The surface covered by this antibody Fv lay across the strands and a neighbouring helix of a PqqD family protein from Bacillota. It offered a patch of aromatic side chains, exposed backbone along a strand and loop, and polar groups on the helix.

The target sequence was: MYKLNEEKMFYDIADGQAIVINFVTGMYYGASALGSMVLDALMQGKAPKQIVDLIKNNEGCVVDIDQRVERFIAALTEKEIFISDDQPYSQESMGDFVVVDGDYSLELNEFAEVQDLLLADPVHDVEADMGWPRLKEED

The starting heavy and light variable domains were: VH: EVQLVESGGGLVQPGGSLRLSCAASGYTFSSSILHWVRQAPGKGLEWIGGIFPGIGTTIFSPKFKGRFTISADTSKNTAYLQMNSLRAEDTAVYYCARVPGPNNSGYWGQGTLVTVSS VL: DIQMTQSPSSLSASVGDRVTITCRASSSLSSIRVHWYQQKPGKAPKLLIYSNSNLQSGVPSRFSGSRSGTDFTLTISSLQPEDFATYYCQQGMVILTFGQGTKVEIK

In silico complex, binder last:
């Protein structure tokens, strides 16, 4: 089972995205929307095969998703974010993974600043096209 | 009993500086993230940043990065918020806080008022 | 500035009413944990509910929290005179996100 390297890493969810901070170095790690779902599943002790199967439930899933998940987990272990142990994987069910806009990207990104991590998410760029201050939605 | 006590608030002119203190007791100070949160009159809660006191690593809201600094002195169980180049919109009650997490209960200080006015 | 979408921004209610306040997350990640605070004028926020549905010690059982998908709800089953206050949701442990608040007023 993969588990968070809690001696160096802290897992959080910010603006609906999974993030990891190395609290020794101050570096942040983020990923795509799908990458956030994979990170969250790993935090819950899910096996890589279970994760791949959840993603494959999407129509039109890319044929190399197994390899993408494997590379993503390898990147996490290379950065010492996750470490493996002898604990069995969790058998608890998860909700379905929903892939937005056919985006199957699973690259791990490293940032020195929170603002850079937040700006890397293209899903929220509609307001950026206007370039002006925005009013908050009223209830 | 956990206590967080802010101090150092007051009246300051625009462009001035002020250092707030948060004295902590009743828990292991170095083992828990400590946050600064502010609230302008009649407004909501706004996160400024936090510190891992045992190692000194700080985390900032993008809005405050570069304007404010956070530090801690583990020998005094005290965190600090250094505020520079203050503006009228920085007028607020400033809280130090712990939020719920693994092995942590949530806890807030009483707040200290900072007024930026000429 | 990161915020939870909290609704309504205010409501008017009578003693004995059932009140619901909602915060919406921007994703359906299962590990999202939302906390609820009550704040009275001139006071610090007071924790009511932590990690979606856990009642903080010393908080009356008329307060409850729940989750449905991306919606996190604070419920007051029978509003009491001391419950007229502003309520905030909050998410995160390292990067904190607050809702904009809901003011509960006497009708």
């Amino acid at each position: 089972m993969y588990k968070l390297n809690e001696e160096k890493m802290f897992y959080d969810i910010a603006d609906g995205q999974a993030i990891v901070i190395n609290f020794v170095t101050g570096m942040y790690y983020g990923a795509s929307a799908l990458g956030s779902m994979v990170l969250d599943a790993l935090m819950q002790g899910k096996a890589p095969k279970q994760i791949v199967d959840l993603i494959k439930n999407n129509e039109g899933c890319v044929v190399d998703i197994d390899q993408r998940v494997e590379r993503f987990i390898a990147a996490l272990t290379e950065k010492e974010i996750f470490i493996s142990d002898d604990q069995p994987y969790s058998q608890e069910s998860m909700g379905d993974f929903v892939v937005v806009d056919g985006d199957y990207s699973l690259e791990l990104n490293e940032f020195a600043e929170v603002q850079d991590l937040l700006l890397a998410d293209p899903v929220h760029d509609v307001e950026a096209d206007m370039g002006w201050p925005r009013l908050k939605e009223e209830d | 009993e956990v206590q967080l006590v802010e101090s150092g608030g007051g009246l300051v002119q625009p462009g001035g500086s002020l250092r707030l203190s948060c004295a902590a007791s009743g828990y292991t100070f170095s083992s828990s993230i400590l946050h600064w949160v502010r609230q302008a009159p009649g407004k909501g809660l706004e996160w400024i940043g936090g510190i891992f006191p045992g190692i000194g690593t700080t985390i900032f809201s993008p809005k405050f990065k570069g304007r404010f600094t956070i530090s801690a002195d583990t020998s005094k169980n005290t965190a600090y918020l250094q505020m520079n180049s203050l503006r009228a919109e920085d007028t607020a009650v400033y809280y130090c806080a712990r939020v719920p997490g693994p092995n942590n209960s949530g806890y807030w200080g009483q707040g200290t008022l900072v007024t930026v006015s000429s | 500035d990161i915020q939870m979408t909290q609704s309504p921004s205010s409501l008017s209610a009578s003693v004995g009413d059932r009140v619901t306040i909602t915060c919406r997350a921007s994703s359906s990640l299962s590990s999202i944990r939302v906390h609820w605070y009550q704040q009275k004028p001139g006071k610090a926020p007071k924790l009511l509910i932590y990690s979606n549905s856990n009642l903080q010690s010393g908080v009356p059982s008329r307060f409850s929290g729940s989750r449905s998908g991306t919606d996190f709800t604070l419920t007051i089953s029978s509003l009491q005179p001391e419950d007229f206050a502003t309520y905030y949701c909050q998410q995160g442990m390292v990067i904190l996100t607050f809702g904009q608040g809901t003011k509960v007023e006497i009708k």

Numbering ran sequentially along each chain, and residues called heavy or light belonged to the antibody. All structures and outcomes here were computed predictions, and none was measured in an experiment.

The first replacement, light Ser30 to Met in CDR-L1, appeared to improve predicted binding. The serine had hydrogen-bonded to target Asp40 and Gln44 on the helix. Methionine kept the backbone bond to target Asp40 and rested against target Gln44 and Met94, while light Ser31 picked up a bond to target Gln44. The gain plausibly came from adding packing while a neighbour took over the polar role. This mutant became the current lead.

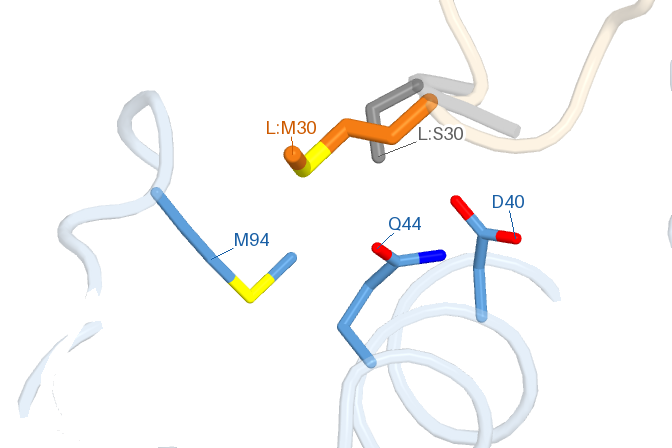
Light Ser30 to Met beside target Asp40, Gln44 and Met94, with the old side chain gray, the new one orange and target residues blue. Only one of the repeated predictions is pictured each time, with dashes for its possible hydrogen bonds; the description keeps to bonds found in a majority of the models.

Predicted affinity following light Leu96 to Glu, in CDR-L3, turned out lower. Leucine had only grazed target Trp132, and glutamate only grazed target Pro133, so the contacts did not explain the loss. The leucine stayed.

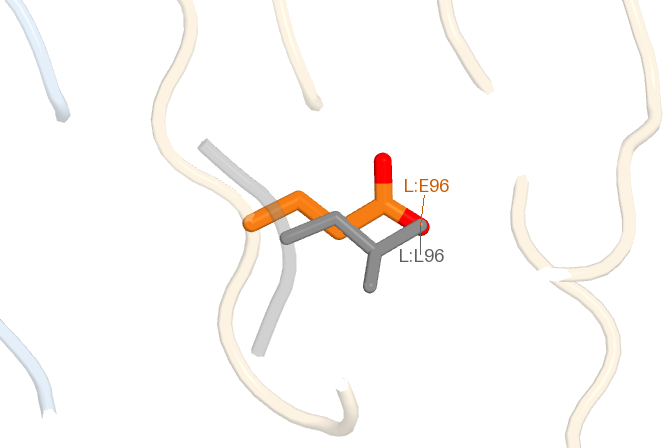
Light Leu96 to Glu, with no target residue near enough to be drawn.

With light Ser27 to Asp, in CDR-L1, interaction with the target was predicted to be strongly disfavoured. Serine had sat against target Gly16 and hydrogen-bonded to its backbone, whereas the mutant could not be placed reliably. This close approach to the loop may have required a small side chain, and serine was retained.

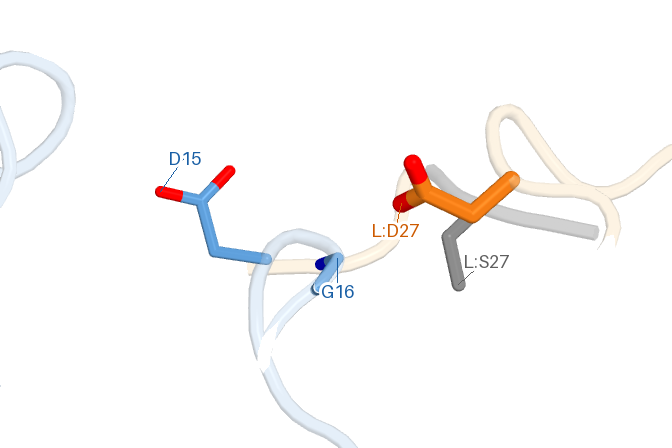
Light Ser27 to Asp near target Asp15 and Gly16.

Given heavy Ile55 to Phe, in CDR-H2, the model expected essentially unaltered binding. Isoleucine had touched target Phe23, and the larger ring reached target Val24 too. However, the antibody shifted, and heavy Trp47, heavy Pro62 and light Ile95 all left target Trp132. Gains and losses may have cancelled, and the current lead stood.

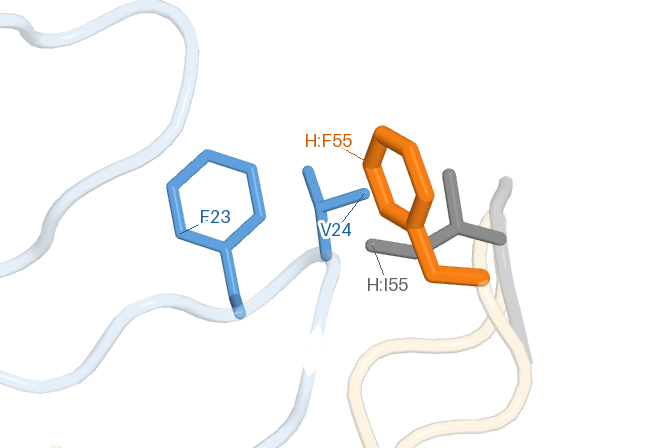
Heavy Ile55 to Phe beside target Phe23 and Val24.

Swapped into the current lead, heavy Thr57 to Trp, also in CDR-H2, boosted predicted binding. Threonine had leaned on target Phe23 and bonded to its backbone. In a shifted pose, tryptophan instead lay against target Phe10, Ile21 and Tyr28. Its broad ring probably covered this hydrophobic patch well enough to outweigh the missing hydrogen bond and contacts lost elsewhere with target Val114 and Trp132. It was carried forward alongside light Met30.

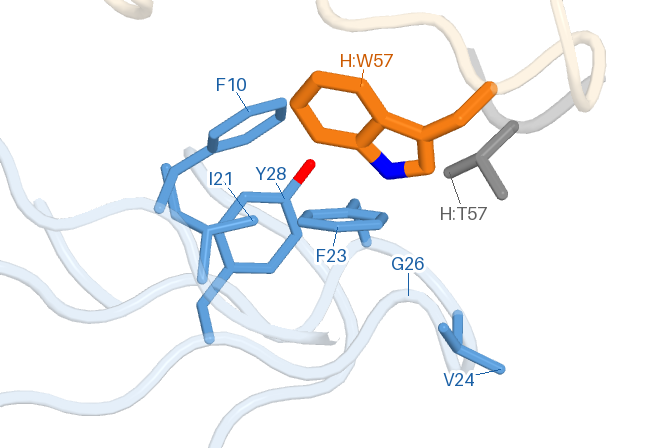
Heavy Thr57 to Trp among target Phe10, Ile21, Phe23 and Tyr28.

Light Ile95 to Leu, in CDR-L3, appeared to have little effect on modelled binding. Both isomers touched target Ala14 and used their backbone to bond to target Asp12. Leucine added target Val114, but the pose moved and other residues lost packing with target Ile13 and Gln115. The trade seemed even, and the replacement was not adopted.

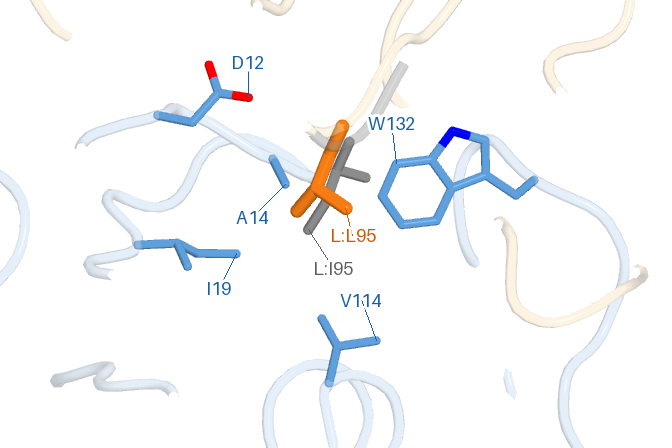
Light Ile95 to Leu near target Asp12, Ala14 and Val114.

Computed affinity following light Gly92 to Tyr, in CDR-L3, turned out far lower. Glycine had only brushed target Asp12 and Ile13, and with tyrosine no dependable binding arrangement emerged. Sparse contact need not mean spare room: a ring here may have crowded the target strand. The current lead was unchanged.

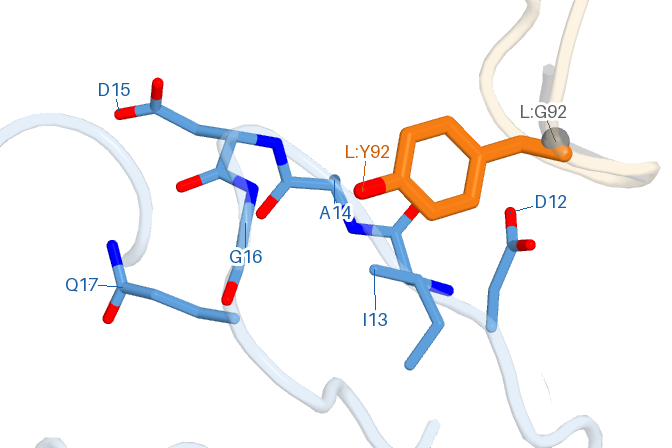
Light Gly92 to Tyr, laid onto the earlier pose, beside target Asp12 through Gln17.

With light Gly92 to Ile, the predicted interaction was also heavily disfavoured. The faint contact with target Asp12 and Ile13 again gave way to an uncertain placement. Since aromatic and branched side chains fared alike, the loop probably needed either glycine's small size or its unusual backbone freedom. Glycine remained.

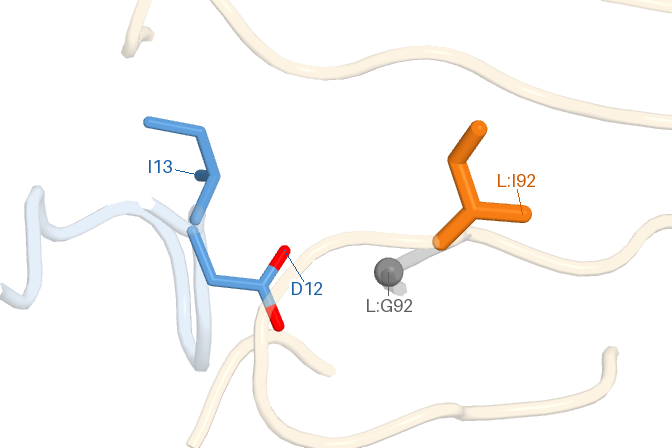
Light Gly92 to Ile, laid onto the earlier pose, beside target Asp12 and Ile13.

Given light Ser27 to Asn, the model expected greatly diminished binding. Although the pose shifted, asparagine kept both the packing and the hydrogen bond with target Gly16, so those contacts offered no explanation. Because asparagine is neutral, charge alone could not account for both losses at this position. Serine stayed.

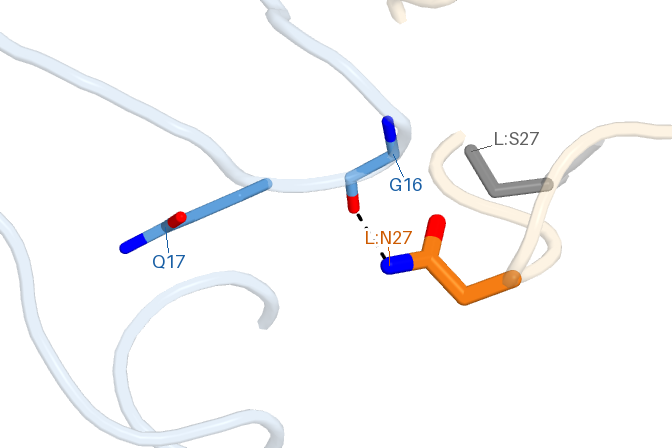
Light Ser27 to Asn next to target Gly16 and Gln17.

Introduced into the current lead, heavy Ile59 to Pro, in CDR-H2, severely impaired predicted binding. Isoleucine had rested on target Tyr28 and Val114, but proline held no lasting contact. As the antibody moved, heavy Ile33 and Trp57 also lost target Phe10. Proline restricts the backbone and lacks an amide hydrogen, so it may have distorted the segment presenting the tryptophan. It was set aside.

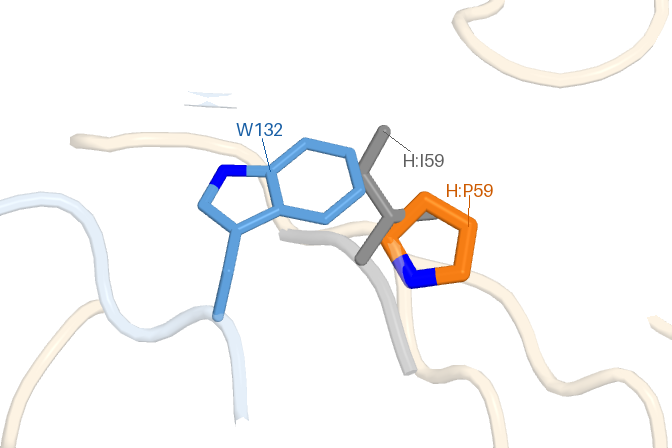
Heavy Ile59 to Pro near target Trp132, with the old binder laid onto the new pose.

Heavy Trp57 to Leu appeared to weaken modelled binding. Where tryptophan had spanned target Phe10, Ile21 and Tyr28, leucine found no consistent partner, and heavy Ile33 slipped off target Phe10. Hydrophobicity without the ring's reach was apparently insufficient, and tryptophan was kept.

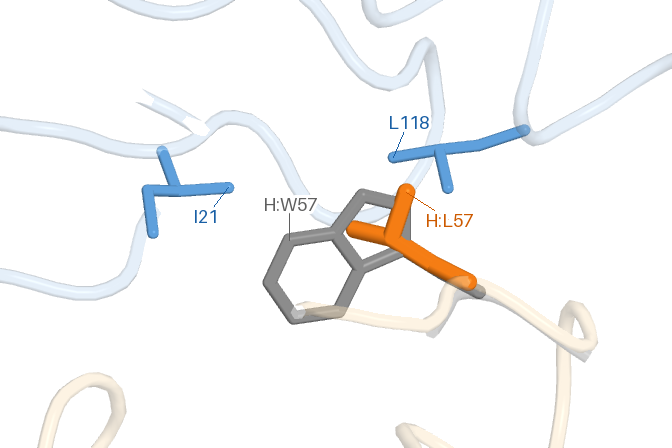
Heavy Trp57 to Leu near target Ile21 and Leu118, with the old binder laid onto the new pose.

Predicted affinity following light Ile95 to Thr came out much lower. Isoleucine had supplied a backbone bond to target Asp12 and packing against target Ala14, while the threonine mutant had no trustworthy placement. Together with the tolerance of leucine, this suggested a need for a sizeable nonpolar side chain. The current lead held.

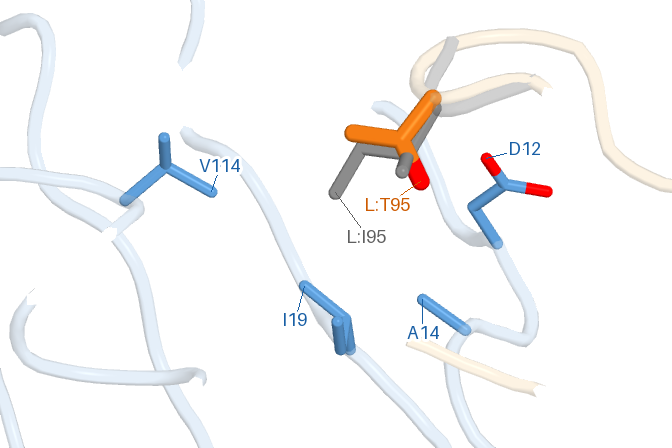
Light Ile95 to Thr, laid onto the earlier pose, near target Asp12, Ala14, Ile19 and Val114.

With heavy Ile55 to Phe, now tried alongside heavy Trp57, interaction was predicted to be strongly disfavoured. The antibody adopted a different pose, and this position traded target Phe23 for target Thr25 and Gly26. The same replacement had been neutral beside heavy Thr57, so the two large rings may have competed for space. Isoleucine was retained.

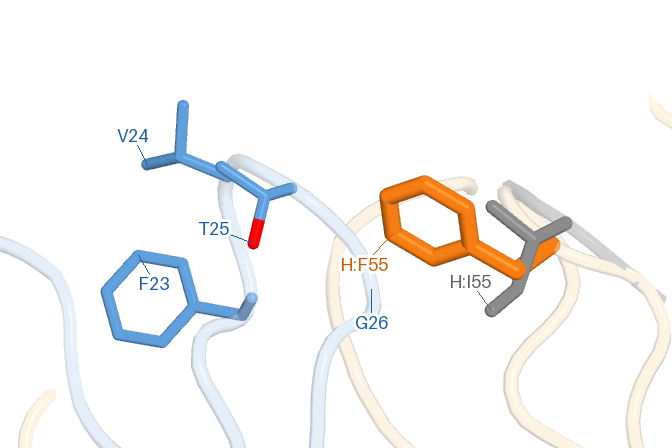
Heavy Ile55 to Phe near target Phe23 through Gly26, with the old binder laid onto the new pose.

Given light Ser31 to Val, in CDR-L1, the model expected sharply diminished binding. Serine had touched target Ile13 and hydrogen-bonded to target Asp40 and Gln44, but the mutant's position on the target was uncertain. Losing the hydroxyl, adding bulk, or both probably spoiled the fit against the helix. The mutant was dropped.

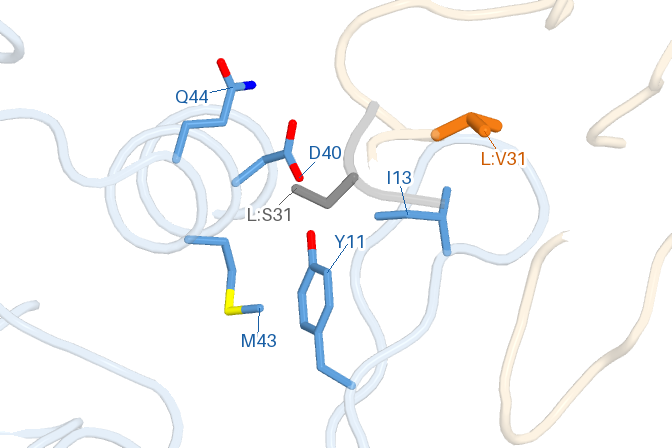
Light Ser31 to Val among target Ile13, Asp40 and Gln44.

Swapped into the current lead together, light Leu29 to Tyr, light Ser31 to Tyr and light Gly92 to Glu badly impaired predicted binding. The leucine had nestled between strand and helix, against target Ile13, Gln17, Ser36, Met37 and Asp40. The serine had bonded to the helix, and the glycine had skimmed the strand. No reliable complex emerged. Crowding was plausible, but no single replacement could be blamed, and none was kept.

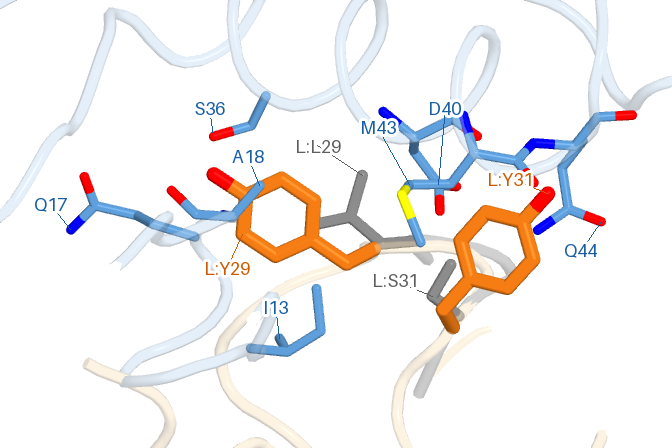
Light Leu29 to Tyr and Ser31 to Tyr, laid onto the earlier pose, near target Ile13, Ser36, Asp40 and Gln44.

Heavy Phe52 to Trp, light Ser27 to Ile and light Gly92 to Leu together appeared to weaken computed binding greatly. The phenylalanine, in CDR-H2, had contacted target Phe10 and Phe23, while the light residues had lain by target Gly16 and the preceding strand. The mutant could not be positioned with confidence. Both light positions had already resisted larger residues, so this said little about tryptophan at heavy position 52. The current lead stood.

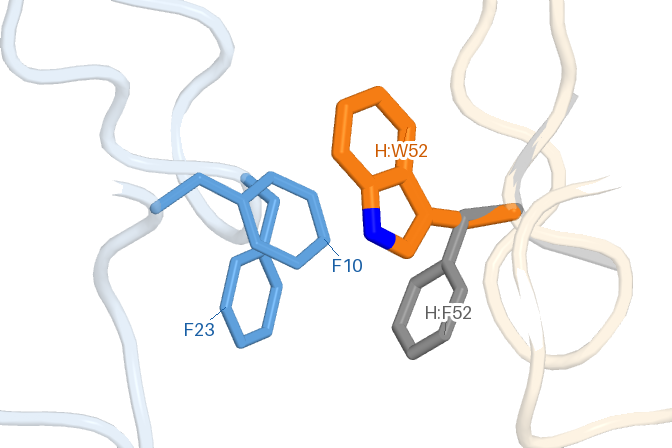
Heavy Phe52 to Trp, laid onto the earlier pose, beside target Phe10 and Phe23.

Predicted affinity following heavy Phe52 to Tyr, light Met93 to Asp and light Ile95 to Leu turned out higher. Tyrosine preserved the aromatic packing with target Phe10 and Phe23, both CDR-L3 residues kept their backbone bonds to target Asp12, and leucine still touched target Ala14. Yet light Asp93 brought a like charge near target Asp12, and in the shifted pose light Ser31 and Gln91 lost packing with target Ile13. The contacts did not explain the gain, and no replacement could take sole credit. All three were carried forward.

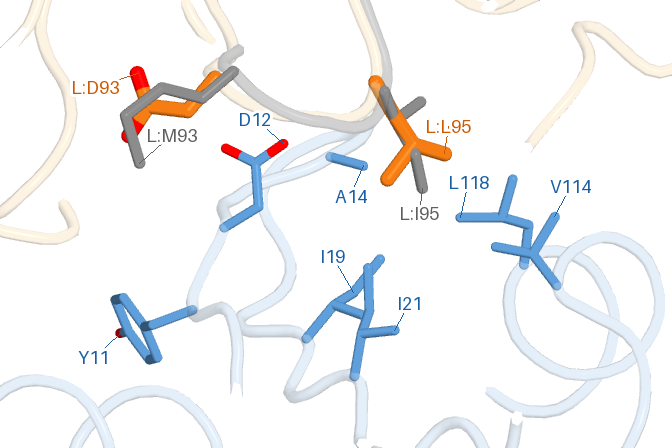
Light Met93 to Asp and Ile95 to Leu near target Asp12, Ala14, Ile21 and Val114.

That mutant was the best design overall, combining heavy Tyr52 and Trp57 with light Met30, Asp93 and Leu95. It was predicted to bind far better than the starting antibody, through a confidently modelled interface.

Its sequences were: VH: EVQLVESGGGLVQPGGSLRLSCAASGYTFSSSILHWVRQAPGKGLEWIGGIYPGIGWTIFSPKFKGRFTISADTSKNTAYLQMNSLRAEDTAVYYCARVPGPNNSGYWGQGTLVTVSS VL: DIQMTQSPSSLSASVGDRVTITCRASSSLMSIRVHWYQQKPGKAPKLLIYSNSNLQSGVPSRFSGSRSGTDFTLTISSLQPEDFATYYCQQGDVLLTFGQGTKVEIK

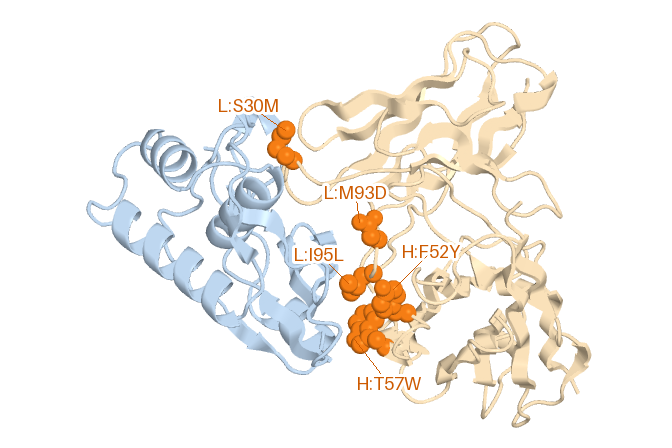
The whole final complex, with the target pale blue, the binder pale orange and side chains that differ from the start as orange spheres.

Taken together, the predictions favoured broad hydrophobic cover over target Phe10, Ile21, Phe23 and Tyr28, supplied by heavy Trp57, an aromatic ring at heavy position 52, and heavy Ile33, Ile55 and Ile59. At the helix, they favoured packing from light Leu29 and Met30, with small, polar light Ser31 bonding to target Asp40 and Gln44. Along the strand, the preferred designs kept backbone bonds from light positions 93 to 95 to target Asp12, with isoleucine or leucine at light position 95. The predictions argued against enlarging light Ser27, Ser31 or Gly92, against threonine at light position 95 or glutamate at 96, and, in the heavy chain, against proline at 59, leucine at 57, or phenylalanine at 55 beside Trp57.